Substitutions in an antibody Fv designed against Intracellular protease 1

The target was Intracellular protease 1, with this sequence: MKKVMILIENLFDEQELIYPYHRLREDFEVVLVGSKKDEAYKSKAGFSLKSDLASEEINPEEYEALFIPGGFSPDYMRRTEATVNLVKMFIKTGKPVAAICHGPWMLASADAIKDKEVTSFFSIKNDMIHAGGIWIDKEVVVSDNILTSRNPGDLPALMKKIVEMI

The starting VH and VL, each numbered sequentially: VH: QVQLQQPGAELVQPGTSVRLSCKASGYTFTEYFMHWVKQRPGQGLEWIGEIYPKLGRANYNEKFKTKATLTVDKSSSTAYMQLSSLTSEDSAVYYCTRERSVTNYFAYWGQGTLVTVSA VL: DIQMTQSPASLSASVGETVTITCRASGNIYKSLAWYQQKQGKSPQLLVYNAKRLADGVPSRFSGSESGTQYSLKINSLQPEDFGSYYCQHHRKLPLTFGSGTKLELK

Predicted structure:
């Protein structure tokens, strides 16, 4: 069975992690990847989930896709150098990478936005533009192997598209 | 100004190993993947592999997995490629090259090192 | 792995002529294609990336285009410095592969 990753950190948006988590489990083995192994992380609403592995343990070749949920959690993710390096390395494989809401902050930290069409939560539009991206207001923006979306309302379209690309 | 400095030539014996160097300057060495490309005389270009200097982690073209070993010395901003068990098929120009960003296309090239494997 | 089929292998042209070189990818590379120029005894130089974006300092007589999995490099009004070899390269995913090259010679 193909394996896929979802990043997890404190203050994740529960819709943007939990829905993709269970949707991807219909077809794939889903691994939650945090800054630490077996660590509990709390959503914005206090919902708790444990990571399966730490970013530093990941071999990108073993995985078929990467999903980056939003909330405020991408701000914590980008503080962890191993997580930024994982995102950078995984993008290089050409396999699907999806980022929703504030998740595109991780793409900017990985230096992966330049000259690409992307979207994001509206409040970080200028961050995407200053990272060299072309910001598009659409529910799913696909650029190369990178998929981006704006908010939880975009999740059905985003998940349909990433599953199609795996 | 990004510069990648390579020695011009290496003359080596069959069955031995050689370590090629690529000294980088003009940028933060650890933040960009370094790639290596082979060109035999009168032939095209072959991608050998890449290394992420921050982690020392390399990805190889399967064709070169047992031939080439990529390493870095972060303190001297130098990338290395060791070629092992040299044969005449290894006689070529070897380039180090840096991608523009996380992009897999090559904006900056060294001048290449001509490796000659003589009998 | 994605293979790049480049044509022609060689091409003779005069200064002032317009030439086109093509590469076809064996799979969808989503416009992730670069073109390089290599002059005799020199390292390759990036001309085009993302199928049609000119690298810094590249003259506007160079242009890239694409249709499906076929990609083209067009050189309008050839100059003496344009003679040499040209290579395409996909940058979609690892492993990276190059076309076999096109040698552009003065007629």
């Amino acid at each position: 069975m193909k394996k896929v990753m979802i990043l997890i950190e404190n203050l994740f948006d529960e819709q943007e992690l939990i829905y993709p988590y269970h949707r991807l489990r219909e077809d794939f083995e889903v691994v939650l990847v945090g800054s630490k192994k077996d660590e509990a992380y709390k959503s914005k609403a206090g919902f708790s989930l444990k990571s399966d592995l730490a970013s530093e343990e990941i071999n990108p070749e073993e995985y078929e896709a990467l999903f980056i949920p939003g909330g405020f959690s991408p701000d914590y993710m980008r503080r962890t150098e191993a997580t930024v390096n994982l995102v950078k390395m995984f993008i290089k494989t050409g396999k699907p990478v999806a980022a929703i809401c504030h998740g595109p902050w991780m793409l900017a930290s990985a230096d992966a936005i330049k000259d690409k069409e992307v979207t994001s939560f509206f409040s970080i539009k200028n961050d995407m533009i200053h990272a060299g991206g072309i910001w598009i207001d659409k529910e799913v923006v696909v650029s190369d192997n990178i998929l981006t979306s704006r908010n939880p309302g975009d999740l059905p379209a985003l998940m349909k598209k990433i599953v199609e690309m795996i | 100004q990004v510069q990648l400095q390579q020695p011009g030539a290496e003359l080596v014996q069959p069955g031995t190993s050689v370590r090629l160097s690529c000294k980088a300057s003009g940028y933060t060495f650890t933040e960009y993947f370094m790639h290596w490309v082979k060109q035999r005389p009168g032939q095209g270009l072959e991608w050998i592999g890449e290394i992420y200097p921050k982690l020392g982690r390399a990805n190889y073209n399967e064709k070169f997995k047992t031939k080439a070993t990529l390493t870095v010395d972060k303190s001297s901003s130098t990338a290395y490629m060791q070629l092992s068990s040299l044969t005449s098929e290894d006689s070529a120009v070897y380039y180090c090259t840096r991608e523009r960003s996380v992009t897999n296309y090559f904006a900056y090239w060294g001048q290449g090192t001509l490796v000659t494997v003589s009998a | 792995d994605i293979q790049m089929t480049q044509s022609p292998a060689s091409l003779s042209a005069s200064v002032g002529e317009t030439v086109t070189i093509t590469c076809r990818a064996s799979g969808n590379i989503y416009k992730s294609l670069a073109w390089y120029q290599q002059k005799q005894g020199k390292s390759p130089q990036l001309l085009v990336y993302n199928a049609k974006r000119l690298a810094d300092g590249v003259p506007s007589r160079f242009s890239g285009s694409e249709s499906g999995t076929q990609y083209s490099l067009k050189i309008n009004s050839l100059q003496p410095e344009d003679f040499g070899s040209y290579y395409c390269q996909h940058h979609r995913k690892l492993p990276l592969t190059f076309g076999s090259g096109t040698k552009l010679e003065l007629k």

All structures and binding effects here came from computation, not measurement.

The first variant combined VH Y52N/N59D with VL N50D. Y52 had hydrogen-bonded to target N85 and lain against K88, while VH N59 and VL N50 only grazed target E61 and D115, respectively. Computed binding went down sharply, and the starting design remained the parent sequence. No reliable pose emerged. Losing the aromatic ring and placing acids near target acids could both have contributed.

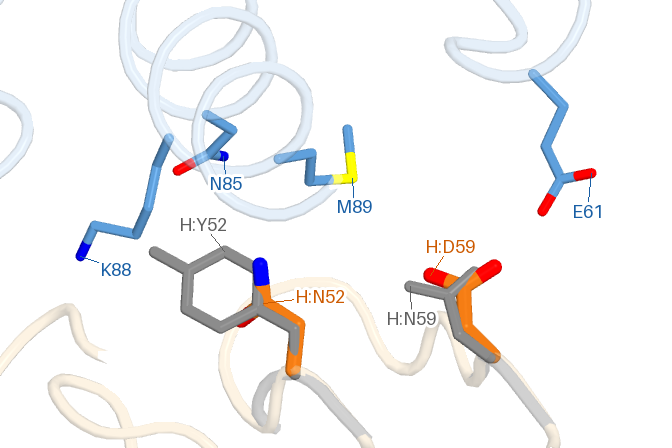
VH Y52N/N59D laid onto the starting pose near target E61, N85, K88 and M89, with old side chains gray, new ones orange and target residues blue. The close-ups each come from a single predicted structure, whose polar contacts are dashed; the description keeps to bonds found in a majority of the models.

Next came VH E31D/K54P with VL R92P. E31 had made a backbone hydrogen bond to target K88, K54 a salt bridge to target E81, and R92 a hydrogen bond to the target G94 backbone. Predicted affinity was lower. D31 kept its bond, but P54 lost steady contact and P92 merely rested against target D144 and N145. Proline cannot donate hydrogen bonds or pair with an acid, which may explain the decline.

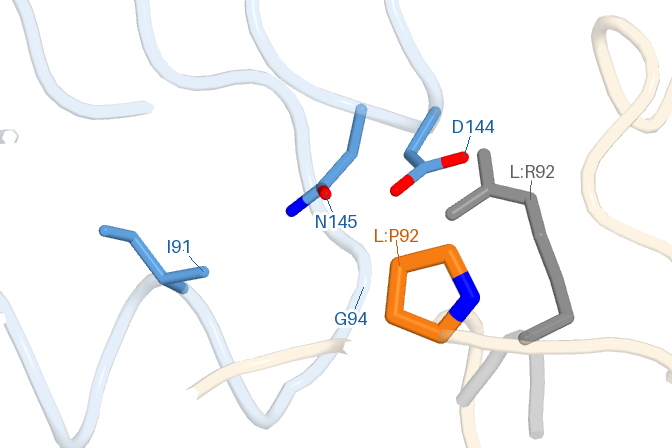
VL R92P beside target I91, G94, D144 and N145.

VH F33V was tried with VL S32F/N50L. F33 had lain against target K88 and K92, S32 had hydrogen-bonded to target D144, and N50 had brushed target D115. The set was predicted to be severely damaging. Without a dependable pose, one can only suspect the lost ring and the hydrophobic groups facing aspartates.

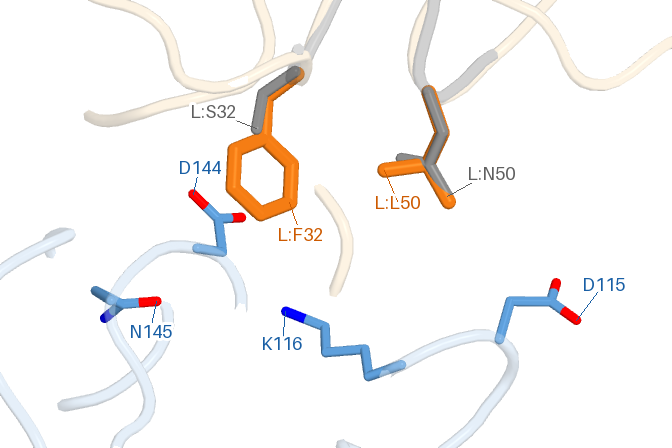
VL S32F/N50L overlaid on the parent pose near target D115, K116, D144 and N145.

In VH R57K/V102A with VL K93Q, R57 had contacted target N59 and M89, V102 had nestled among target K88, K92 and D111, and K93 had skimmed target T93 and G94. The modelled interface deteriorated. K57 lost the hydrogen bond to target N59, A102 no longer reached D111, and Q93 stayed peripheral. The shorter VH side chains probably filled the site less well.

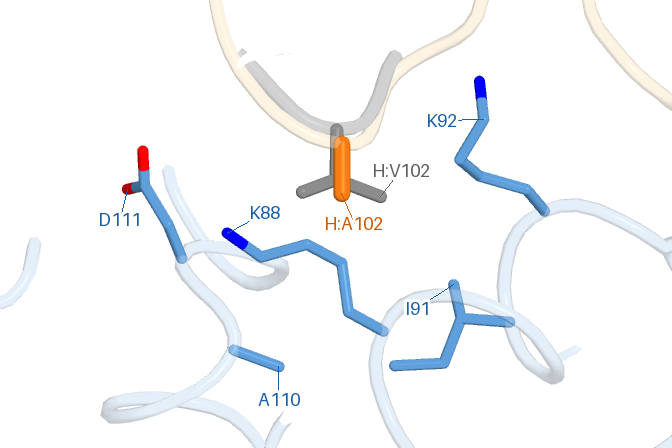
VH V102A among target K88, I91, K92, A110 and D111.

VH E31D/R100K/V102Y changed the residue bonded to target K88, the arginine paired with target D115, and the valine tucked against target K92. Predicted affinity was far lower, with no trustworthy pose. Tyrosine may have been too bulky for the valine's space, though it was not tested alone.

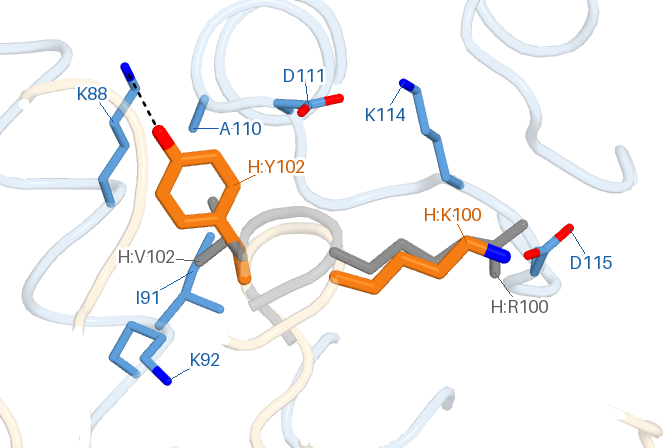
VH R100K/V102Y with target K88, K92, D111, K114 and D115.

Another variant joined VH H35N/L55F to VL N50D. H35 had hydrogen-bonded to target K92, L55 had covered target N85 and M89, and N50 had lightly met target D115. Computed binding went down. N35 made no lasting contact, F55 retained only N85, and D50 sat near the like charge of target D144. Any of these could have been costly.

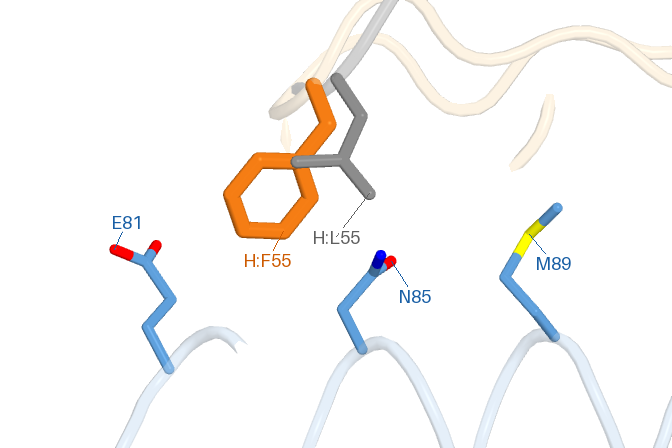
VH L55F near target E81, N85 and M89.

VH S101I, on its own, replaced a CDR-H3 serine in faint contact with target D111. It was predicted to be damaging. I101 leaned on target K114, but VH Y52 and L55 lost their packing against target N85, suggesting that the local gain disturbed the fit elsewhere.

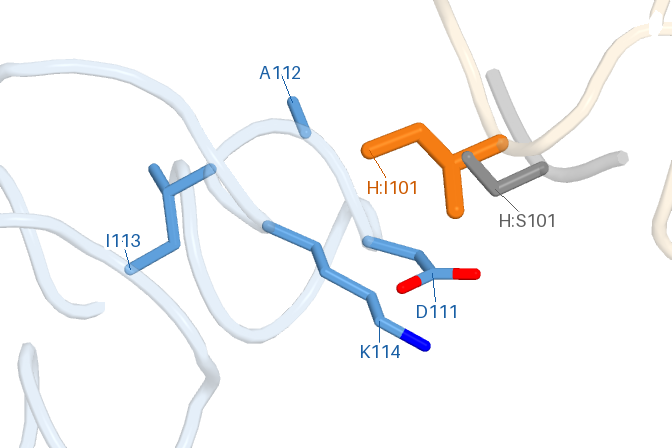
VH S101I beside target D111, A112, I113 and K114.

VL L94R changed a CDR-L3 leucine that had only brushed target K92 and T93. The modelled interface improved greatly, and this variant became the parent sequence. R94 formed a salt bridge with target E61 and lay along T93. Its length and positive charge apparently reached an acid that leucine could not use, outweighing some lost CDR-H2 packing.

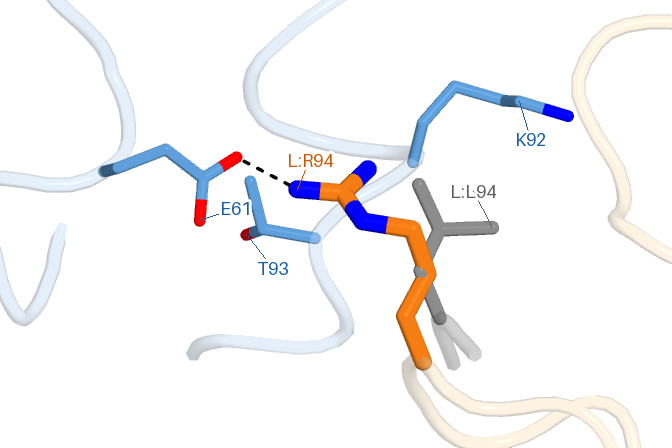
VL L94R with target E61, K92 and T93.

VH L55F was then tested alone, at a leucine now resting on target M89. Computed binding dropped steeply. F55 touched both N85 and M89 of the target, but VH Y52 lost its packing on N85 and VL R53 its salt bridge to target D115. The larger ring may have shifted its neighbours, so extra local contact did not mean a better fit.

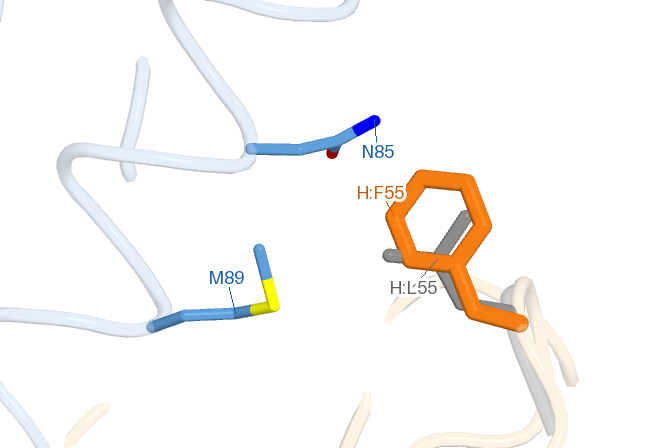
VH L55F against target N85 and M89.

In VH L55V/R57Y/R100L, L55 had contacted target M89, R57 had hydrogen-bonded to target N59, and R100 had paired with target D115 while lying close to the positive K114. Predicted affinity was higher, and all three substitutions entered the parent sequence. Y57 covered target P60 and M89 and hydrogen-bonded to E61, whereas V55 and L100 made only light contact. The tyrosine's fit and relief of repulsion from K114 were plausible causes, but neither was isolated.

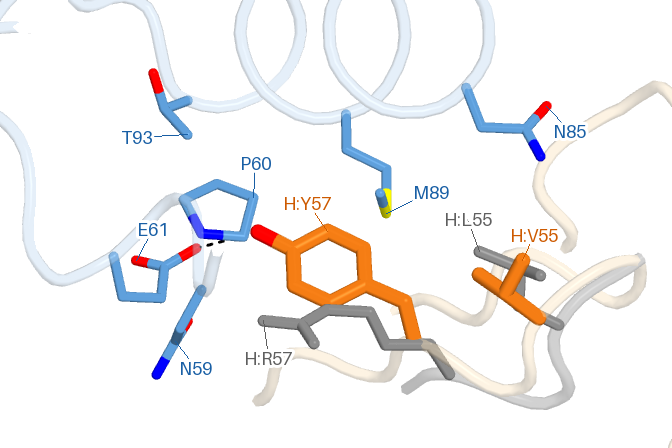
VH L55V/R57Y near target N59, P60, E61, N85 and M89.

VH S101I returned in this new background, where the serine still just grazed target D111. The substitution was predicted to be tolerated, with about the same result as the parent sequence, and was not kept. I101 now spread over target D111, A112 and K114, and VH Y32 and the V102 backbone gained hydrogen bonds to D111, while VH E99 lost packing against target K92. The difference from the earlier attempt suggested that isoleucine's effect depended on its neighbours, perhaps including VH L100.

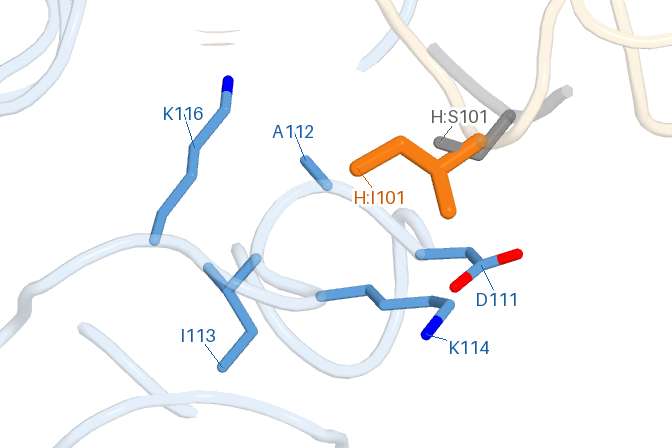
VH S101I alongside target D111, A112, K114 and K116.

VH V55L/S101I was then combined with VL Y30A. All three old residues had made marginal contacts: V55 with target N85 and M89, S101 with target D111, and Y30 with target D144. Computed binding went up, giving a new parent sequence. L55 sat firmly against N85 and M89, I101 again covered D111, A112 and K114, and A30 remained marginal. Since S101I alone had been neutral, the restored leucine was a likely contributor, although Y30A or the combination might also have mattered.

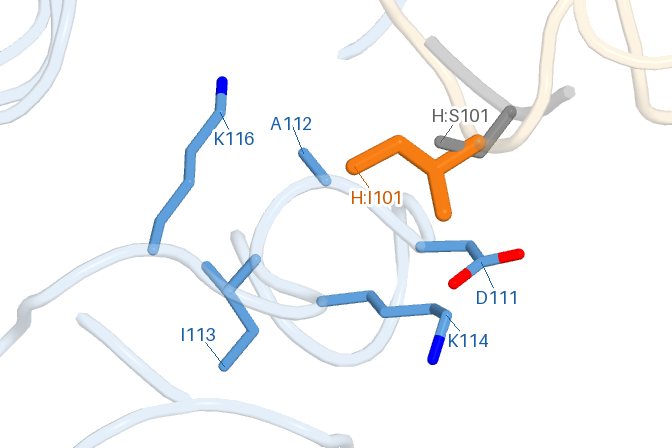
VH S101I next to target D111, A112, I113 and K114.

VL S32N/R92H/R94N altered residues that had bonded to target D144, G94 and E61, respectively. R94 had also hydrogen-bonded to the target K92 backbone. The modelled interface deteriorated badly. N32 touched D144 without a hydrogen bond, H92 hardly reached G94, and N94 had no stable contact. VH Y57 also lost its bond to E61. The replacements probably lacked the reach or geometry for these polar links.

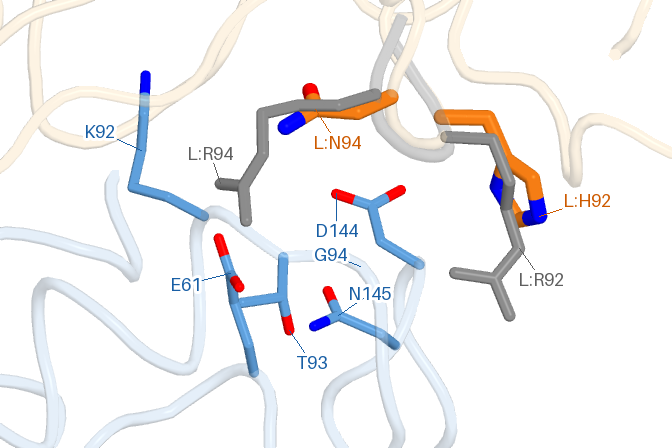
VL R92H/R94N with target E61, K92, T93, G94 and D144.

VH Y105W accompanied VL D56T/R94T. Y105 and D56 had both skimmed target K114, while R94 held its salt bridge to target E61. Predicted affinity was much lower. W105 and T56 made no steady contact, T94 only grazed target K92 and T93, and VH Y32 let go of target D111. Removing R94 was the likeliest cause, given its earlier effect alone.

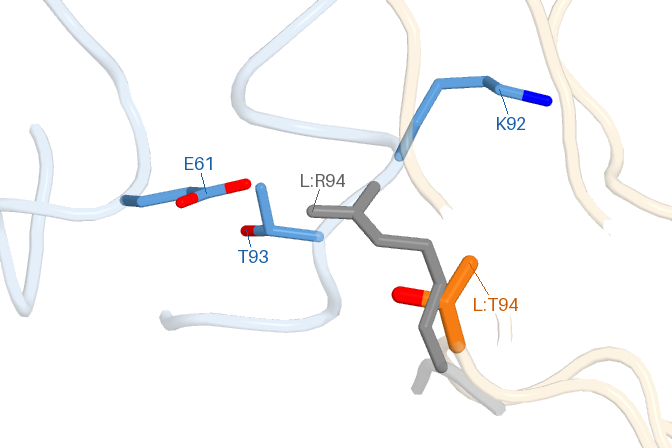
VL R94T near target E61, K92 and T93.

VH L55A trimmed the leucine lying across target N85 and M89. Computed binding fell. A55 scarcely met M89, and VH K54 lost a hydrogen bond to N85. With phenylalanine also unfavorable and valine making only light contact, leucine appeared best sized for this spot.

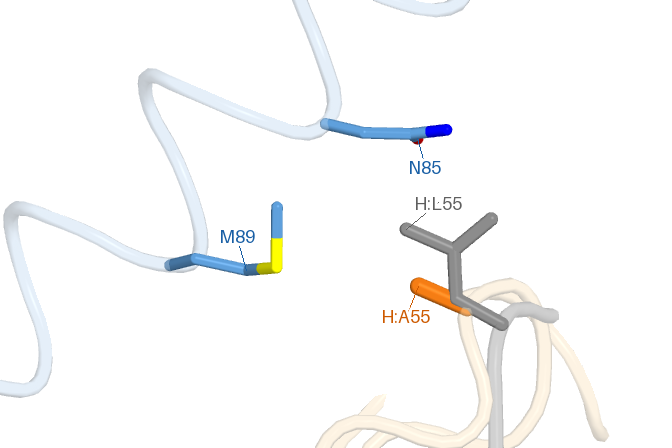
VH L55A beside target N85 and M89.

VH Y32L/F33H/Y57L replaced aromatic residues that had engaged target D111, target M89 and K92, and target E61 and M89, respectively. This was predicted to be highly damaging, and the parent sequence stood. No credible pose was found, so the loss of tyrosine hydroxyls and hydrophobic ring surface remained only a possible explanation.

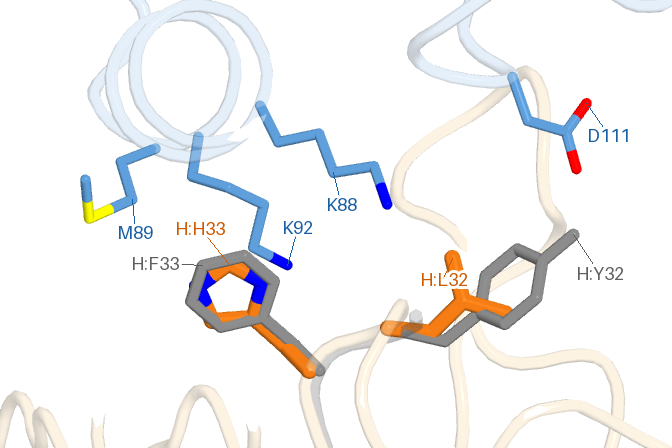
VH Y32L/F33H superimposed on the parent pose near target K88, M89, K92 and D111.

The best design overall carried VH R57Y/R100L/S101I and VL Y30A/L94R. Its modelled interface was confidently placed and far better than the starting one.

Its sequence was: VH: QVQLQQPGAELVQPGTSVRLSCKASGYTFTEYFMHWVKQRPGQGLEWIGEIYPKLGYANYNEKFKTKATLTVDKSSSTAYMQLSSLTSEDSAVYYCTRELIVTNYFAYWGQGTLVTVSA VL: DIQMTQSPASLSASVGETVTITCRASGNIAKSLAWYQQKQGKSPQLLVYNAKRLADGVPSRFSGSESGTQYSLKINSLQPEDFGSYYCQHHRKRPLTFGSGTKLELK

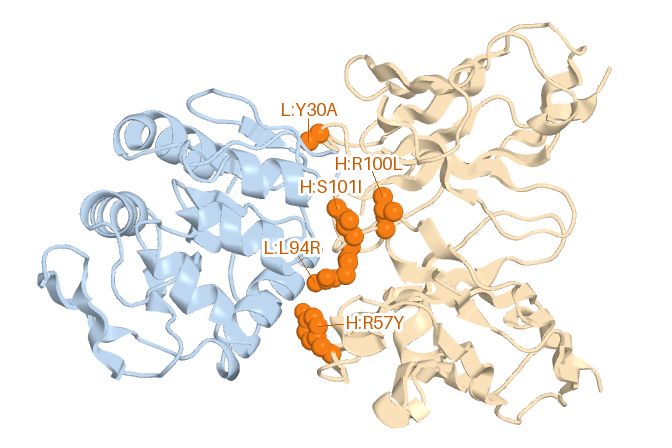
The whole final complex, with the target pale blue, the binder pale orange and side chains that differ from the start as orange spheres.

The predictions favored a binder that surrounded target K92 with acids at VH E50 and E99 and hydrogen-bonding groups at VH H35 and N104. Along the same target helix, N85, K88 and M89 suited the rings of VH F33 and Y52, leucine at VH 55 and compact VH V102, while VH K54 paired with target E81. The clearest single gain was a long, positive side chain at VL 94 reaching target E61, which also accepted a hydrogen bond from VH Y57.

The favored design also met target D111, D115 and D144 with hydroxyls from VH Y32, VL Y49 and VL S32, bonded to the target G94 backbone through VL R92, and set aliphatic VH L100 and I101 against target K114. The predictions argued most directly against phenylalanine or alanine at VH 55. With less certainty, because the substitutions came in groups, they also disfavored shortening VL R92 or R94, replacing the contacting aromatics, resizing VH V102, and placing an acid at VL 50 near the target's aspartates.